# Mutating a minibinder against a FixJ family response regulator

The binder covers a surface where a phenylalanine, a tryptophan and an isoleucine form a hydrophobic patch bordered by arginines. This surface belongs to a FixJ family two-component response regulator from Amorphus.

Target sequence: MTIHILEDDTSVLDALRVLVELDGVRPAVHRSAESFFRSPPPDRDDLVIVDVELPGIGGVAVIRWLRRLQAPPRIVAISAQSEHYLSRVFKREPMPLMLQKPLREDALAAVFEDGRLGREGHDAPLPDGSGPGRPDGM

Starting binder, 65 residues: EEEEEEEEEEEEEEEEEEERRWKLEEEFLSLVDEYQALAASGNGEPVQEILKQIEELFAEFLKSQ

Folding the sequences together gives this model.
């Protein structure tokens, strides 16, 4: 299993690489989508962490490509952009698991655990508008 | 000049440019798919040709940004 990291910011990239290595996983780092595409594609057991904002070809295009693989890897997007911006760029592409920058260690730990063990949430009920409890507080 | 009433036209032009970028990205990704398939099979001549097309499209993305 390899965790692929696509991030232009060297400080963020180095921090992610160290955390992946401390988790005992092999990192593969790229500062652009072009670099990533010139490398062998990830396996289905791999995790790809991709910054939505990459120079040239953006992270959404990377995600579109990954989803076309015969056995797509797990995908996590990271971004410093607003929710409004993200909904626009993912207009035609389903939004993957999204982590907002600055990245928190506990959020990353959950992502690494999901990438290794499959995190299909057992007994995680979805709250919806018909859920019990709170009246609308305007 | 008549710059004041161009707001709606500018929004339509931006949407058209986003659509064109989306289609160019689709073309780029199709080339990446071919490149990856040929690289795995070891076909040297078609790989180089596709790499050239990929580089040309990427340069267009950089130029439009």
């Amino acid at each position: 299993m390899t965790i692929h990291i696509l991030e232009d910011d060297t400080s963020v990239l180095d921090a992610l690489r160290v955390l992946v290595e401390l988790d005992g996983v092999r990192p593969a780092v790229h500062r652009s989508a072009e670099s990533f595409f010139r490398s062998p594609p990830p396996d289905r057991d791999d995790l790809v962490i991709v910054d939505v904002e990459l120079p040239g070809i953006g992270g959404v295009a990377v995600i579109r490509w990954l989803r076309r693989l015969q056995a797509p890897p797990r995908i996590v997007a990271i971004s410093a952009q607003s929710e409004h911006y993200l909904s626009r760029v993912f207009k035609r592409e389903p939004m993957p698991l999204m982590l907002q920058k600055p990245l928190r260690e506990d959020a990353l730990a959950a992502v690494f655990e999901d990438g290794r063990l499959g995190r299909e949430g057992h007994d995680a009920p979805l709250p919806d508008g018909s859920g019990p409890g709170r009246p609308d507080g305007m | 000049e008549e710059e004041e009433e161009e707001e709606e036209e500018e929004e339509e032009e931006e949407e058209e440019e986003e659509e064109r970028r989306w289609k160019l990205e689709e073309e780029f990704l199709s080339l990446v798919d071919e490149y990856q398939a040929l690289a795995a099979s070891g076909n040297g001549e078609p790989v180089q040709e596709i790499l050239k097309q990929i580089e040309e499209l990427f340069a267009e993305f950089l130029k439009s940004q």

All structures and binding effects described here are computed, not measured.

Initially, binder helix 2 lays Phe28, Leu29 and Val32 across target Phe37, Ile57 and Trp65, while its Glu19, Glu25 and Glu26 pair with target arginines. Helix 3 covers target Gly56 and Ile57. Each mutant is compared with the template, the best design so far. Mutations are always in the binder, and target residues are marked as such.

## E19V, E25G, E26K

If E19V, E25G and E26K are introduced, binding is predicted to weaken. The glutamates form salt bridges with target Arg92, Arg64 and Arg68, and without them the binder cannot be placed reliably. Lost charge pairing, a lysine facing arginines and a helix-loosening glycine could each contribute.

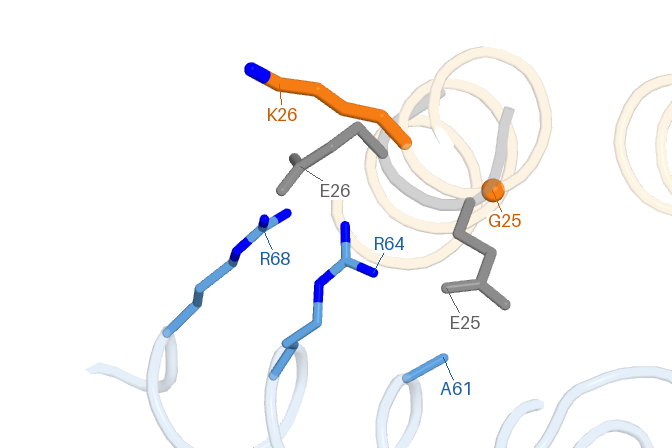
E26K and E25G overlaid on the template's pose near target Arg64 and Arg68, with old side chains gray, new ones orange and target residues blue. Dashes in these pictures mark polar contacts in a single prediction; the text goes by what most predictions agree on, which may be fewer bonds.

## E1N, F28Y

For the E1N, F28Y mutant, the modelled interface binds better, making it the template. Tyr28 keeps the phenylalanine's packing against target Phe37 and Ile57, and Glu25 gains contact with target Ala61. Position 1 has no lasting contact either way, so Tyr28 seems the likelier cause, though its contacts do not show why.

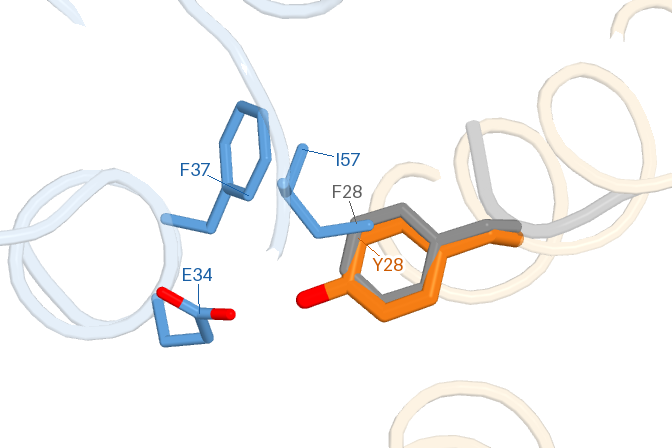
F28Y beside target Glu34, Phe37 and Ile57.

## E3D, E14R, E18D

With E3D, E14R and E18D applied, predicted binding is enhanced, and all three are carried forward. Shortening residue 18 moves its salt bridge from target Lys91 to target Arg88. Leu29 also reaches target Ala61, and Tyr35 gains a hydrogen bond to the backbone of target Arg38. These gains may outweigh placing Arg14 near the like charge of target Arg88. Position 3 stays off the interface.

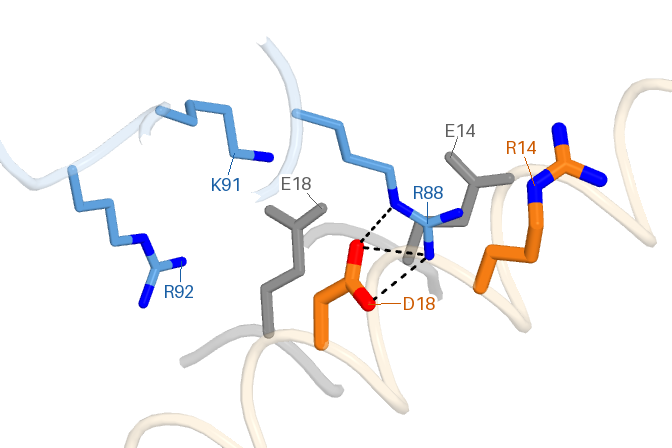
E18D and E14R with target Arg88, Lys91 and Arg92.

## R14T, E19L, R21Y, E25N

If R14T, E19L, R21Y and E25N are introduced, binding is expected to weaken sharply, and no dependable complex emerges. In the template, Glu19 and Arg21 only graze the target, whereas Glu25 rests on target Ala61 and pairs with target Arg64. Losing that acid plausibly costs more than removing Arg14's repulsion returns, but the mutations are not separated.

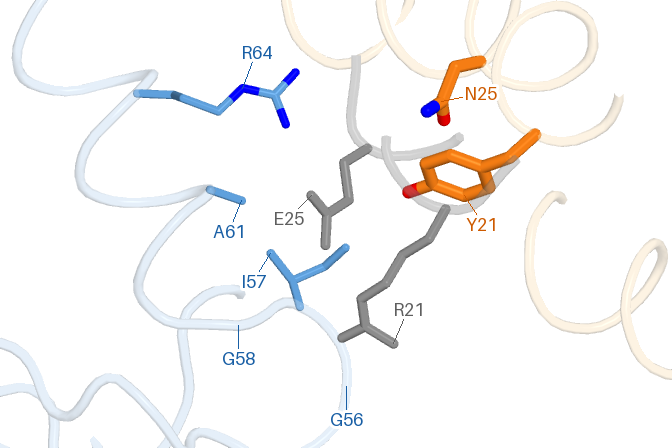
E25N and R21Y overlaid on the template's pose near target Gly56, Ala61 and Arg64.

## D33E, Q36A, E55R

For the D33E, Q36A, E55R mutant, predicted binding is far worse, with the binder's placement uncertain. Alanine cannot reproduce Gln36's hydrogen bonds to the backbone of target Phe37 and Ser39, and Arg55 reverses a charge that pairs with target Arg38. Lengthening Asp33 may also disturb its bonds to target Trp65 and Arg68.

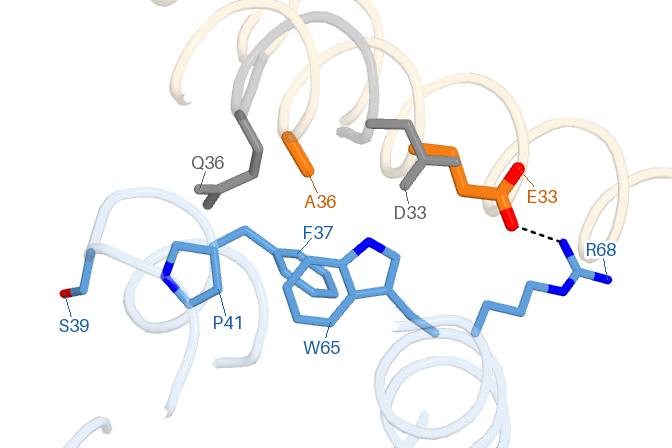
Q36A and D33E with target Phe37, Ser39, Trp65 and Arg68.

## E8P, W22Y, D33N, Q36H

With E8P, W22Y, D33N and Q36H applied, computed binding is enhanced, and this mutant becomes the template. Tyr22 lies against target Arg64 and Arg92, as the tryptophan does. Asn33 keeps the hydrogen bond to target Trp65 but gives up the salt bridge to target Arg68. His36 still bonds to the backbone of target Phe37 and touches target Trp65, while trading the bond to target Ser39 for packing against target Pro41.

Pro8 makes no stable contact, and Leu29 loses touch with target Ala61 and Arg64. The histidine ring's fit may offset the losses, although no single mutation can take the credit.

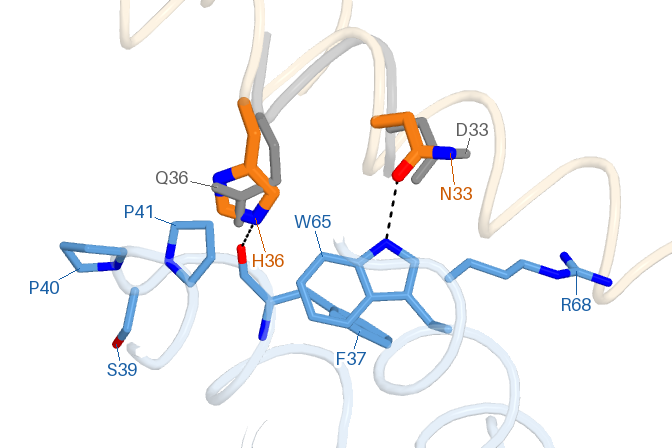
Q36H and D33N with target Phe37, Pro41, Trp65 and Arg68.

## E26Q, L29M, Y35F, Q65N

If E26Q, L29M, Y35F and Q65N are introduced, predicted binding weakens greatly, leaving no trustworthy pose. Gln26 lacks the charge that engages target Arg64 and Arg68, and Phe35 lacks the hydroxyl for bonding to the backbone of target Arg38. Either could matter, as could reshaping Leu29 on the hydrophobic patch or shortening Gln65, which bonds to the backbone of target Gly56.

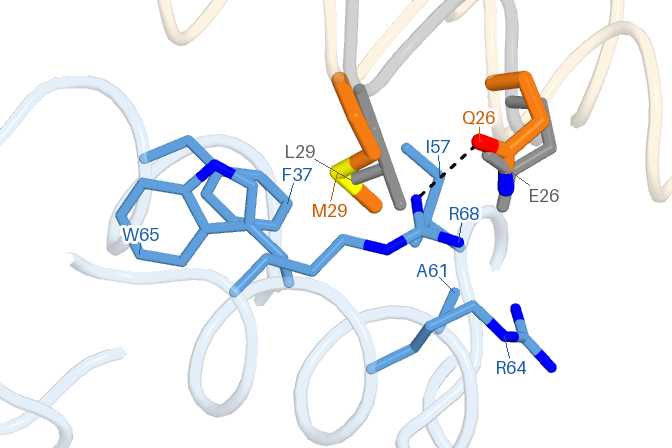
L29M and E26Q with target Phe37, Arg64, Trp65 and Arg68.

## R20E, Y35W

For the R20E, Y35W mutant, the modelled interface binds worse. Trp35 still leans on target Arg38 but loses the tyrosine's hydrogen bond to that residue's backbone. Position 20 is off the interface in both designs, which suggests that the hydroxyl adds something a larger ring cannot replace.

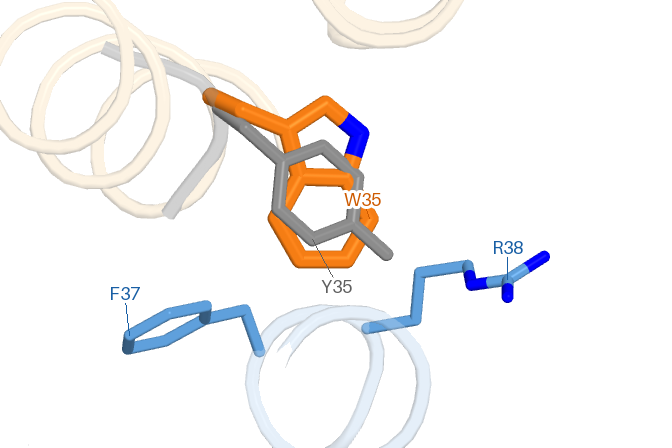
Y35W beside target Phe37 and Arg38.

## E19D, L29R

With E19D and L29R applied, expected binding is greatly reduced, and the binder finds no convincing position. Leu29 sits against target Phe37 and Trp65, so arginine would bring a charge onto a nonpolar patch already flanked by positive residues. The shorter Asp19 may also struggle to keep the salt bridge to target Arg92.

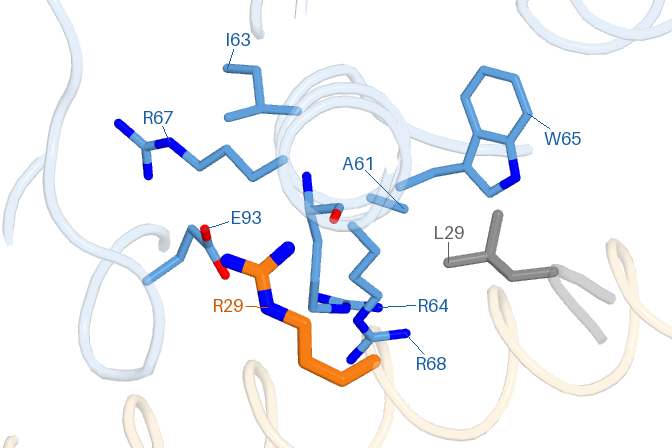
L29R overlaid on the template's pose near target Arg64, Trp65 and Arg68.

## E26D, Y28W

If E26D and Y28W are introduced, binding is predicted to weaken severely, with no reliable pose. Both preserve chemical class but change size. Aspartate may fall short of target Arg64 and Arg68, while tryptophan may crowd the space Tyr28 occupies against target Phe37 and Ile57.

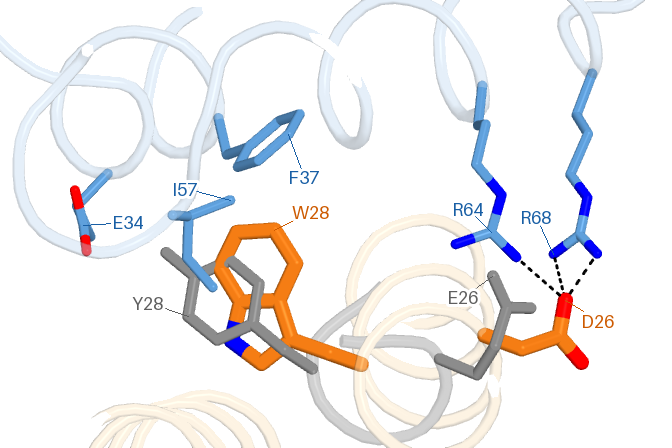
Y28W and E26D with target Phe37, Ile57, Arg64 and Arg68.

## L29M, V32Y, F61L, L62R

For the L29M, V32Y, F61L, L62R mutant, computed binding is far worse. Met29 keeps the leucine's partners and adds target Ala61. Tyr32 stays on target Phe37 but leaves target Trp65 to bond with target Arg38. Meanwhile, Tyr35 loses its hold on that arginine and His36 leaves target Pro41, suggesting that the bulky Tyr32 displaces its neighbors. Leu61 and Arg62 also lose contact with target Gly56, so the cause may be shared.

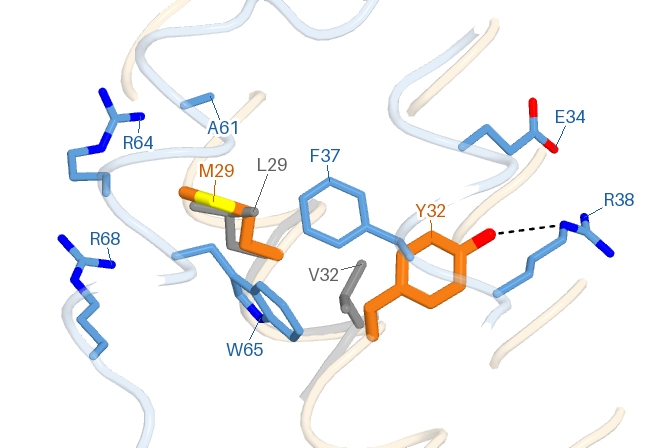
L29M and V32Y with target Phe37, Arg38, Ala61 and Trp65.

## V32I, F61Y

With V32I and F61Y applied, predicted binding is enhanced, and both enter the template. The partners are unchanged: target Phe37 and Trp65 for Ile32, and target Gly56 and Ile57 for Tyr61. Isoleucine's extra carbon may fill the patch more snugly, but the contacts do not settle which mutation helps.

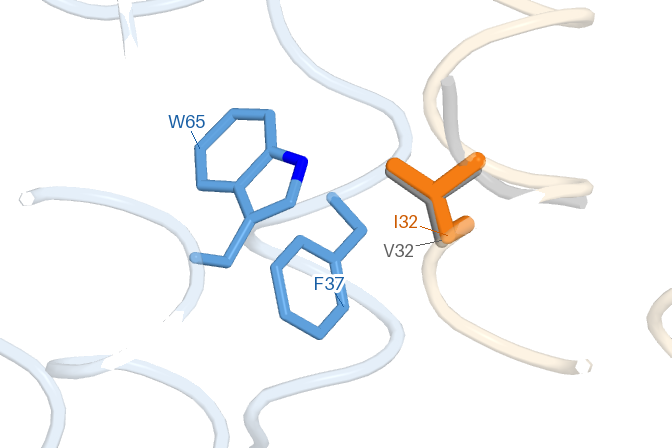
V32I beside target Phe37 and Trp65.

## E26N, Y28W, L29I, I32S

If E26N, Y28W, L29I and I32S are introduced, binding is expected to weaken drastically, and the complex is poorly defined. Asn26 cannot form salt bridges with target Arg64 and Arg68. The other mutations remodel the row covering target Phe37, where small, polar Ser32 probably leaves hydrophobic surface uncovered.

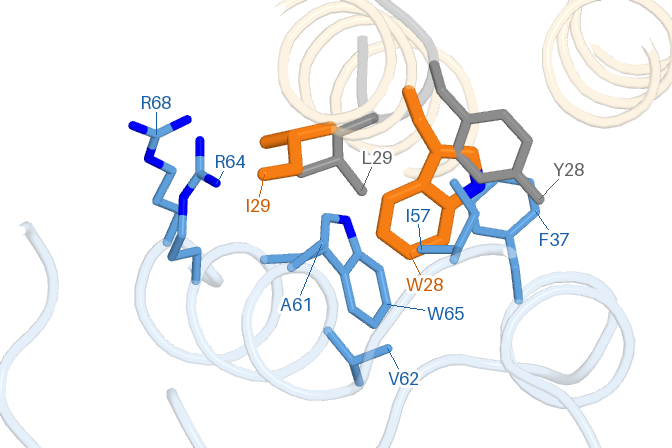
Y28W and L29I with target Phe37, Ile57 and Trp65.

## P46N, E55D

For the P46N, E55D mutant, the modelled interface binds better, and it becomes the template. Glu55 only brushes target Arg38, whereas Asp55 forms a salt bridge with it, so the shorter acid may be better positioned. Residue 46 has no steady contact, but removing a proline could stabilize helix 3.

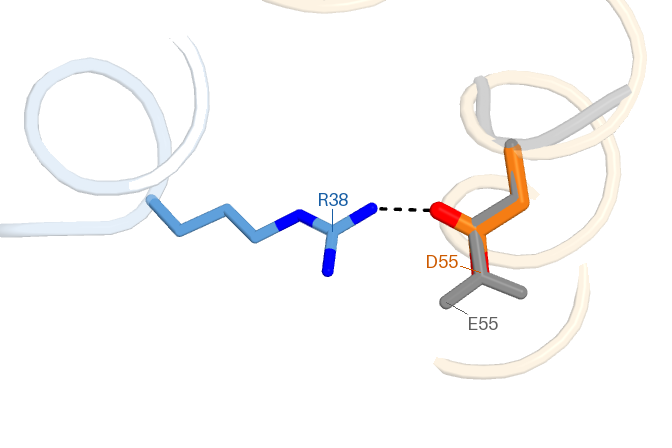
E55D beside target Arg38.

## E2D, E34I

With E2D and E34I applied, predicted binding is roughly maintained, and the template stays unchanged. Neither binder position engages the target before or after, which fits the neutral result. Tyr61's contact with target Gly56, which comes and goes between models, reappears without evident benefit.

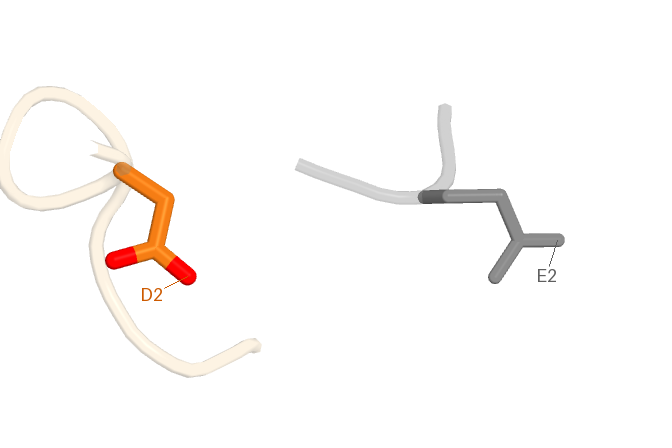
E2D with the old binder overlaid on the new pose and no target residue near enough to draw.

## L29S, I32R, D55S, Q65M

If L29S, I32R, D55S and Q65M are introduced, computed binding weakens greatly, and no credible pose remains. Polar and charged side chains replace those covering target Phe37 and Trp65, and Ser55 removes the charge paired with target Arg38. These changes probably matter more than replacing Gln65, which only skims target Gly56.

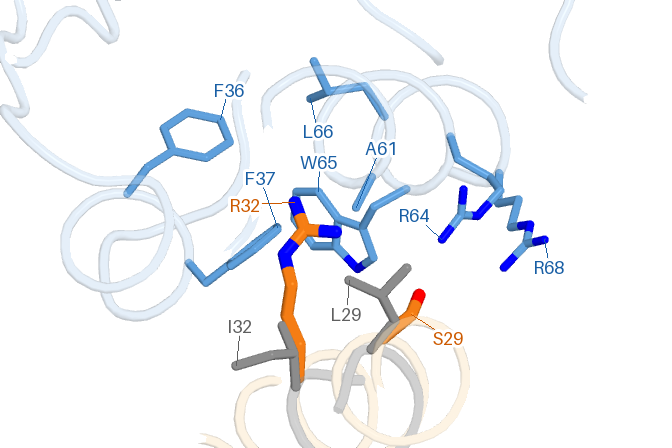
I32R and L29S overlaid on the template's pose near target Phe37 and Trp65.

## Y35F, F58W

For the Y35F, F58W mutant, the modelled interface binds far worse. Phe35 stays against target Arg38 but loses the backbone hydrogen bond, and Leu51 also leaves that arginine. Trp58 keeps the phenylalanine's contacts with target Glu34, Gly56 and Ile57, while Tyr61 gains packing and a backbone hydrogen bond at target Gly56. The missing hydroxyl fits the other results at position 35, though Trp58's bulk may contribute.

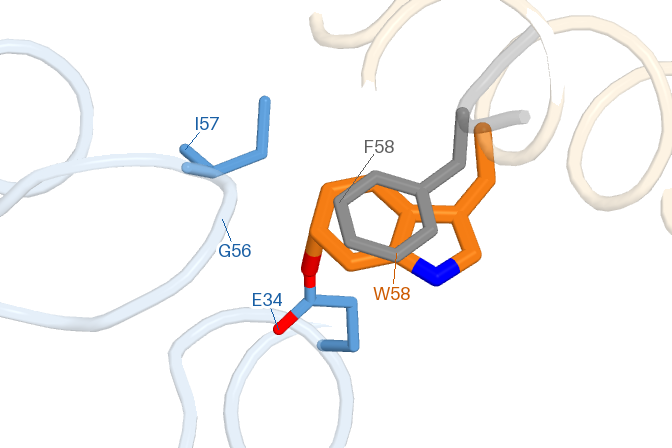
F58W beside target Glu34, Gly56 and Ile57.

## The final design

The best design is the template reached with P46N and E55D, and it is predicted to bind far better than the start. It also carries E1N, E3D, E8P, E14R, E18D, W22Y, F28Y, V32I, D33N, Q36H and F61Y.

Final sequence: NEDEEEEPEEEEEREEEDERRYKLEEEYLSLINEYHALAASGNGENVQEILKQIDELFAEYLKSQ

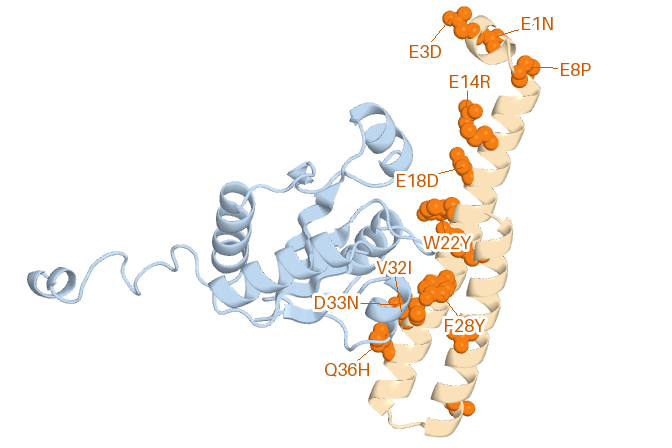
The final complex, with the target pale blue, the binder pale orange and side chains that differ from the start as orange spheres.

## What this target wants

The predictions favor a closely fitted hydrophobic center: Tyr28, Leu29 and Ile32 over target Phe37, Ile57 and Trp65, with Phe58 and Tyr61 also covering target Ile57. Beside it they favor hydrogen bonding, from Tyr35 and His36 to the target backbone and from Asn33 to target Trp65.

At the rim, the models prefer acids facing arginines: Asp18 for target Arg88, Glu19 for target Arg92, Glu25 and Glu26 around target Arg64 and Arg68, and Asp55 for target Arg38. Tyr22 adds a ring against target Arg64 and Arg92.

The predictions argue against neutralizing or reversing the acids at 19, 25, 26 and 55, placing polar or charged residues at 29 or 32, replacing Tyr35, or using tryptophan at 28 or 58. Because every mutant combines mutations, each of these preferences remains an inference.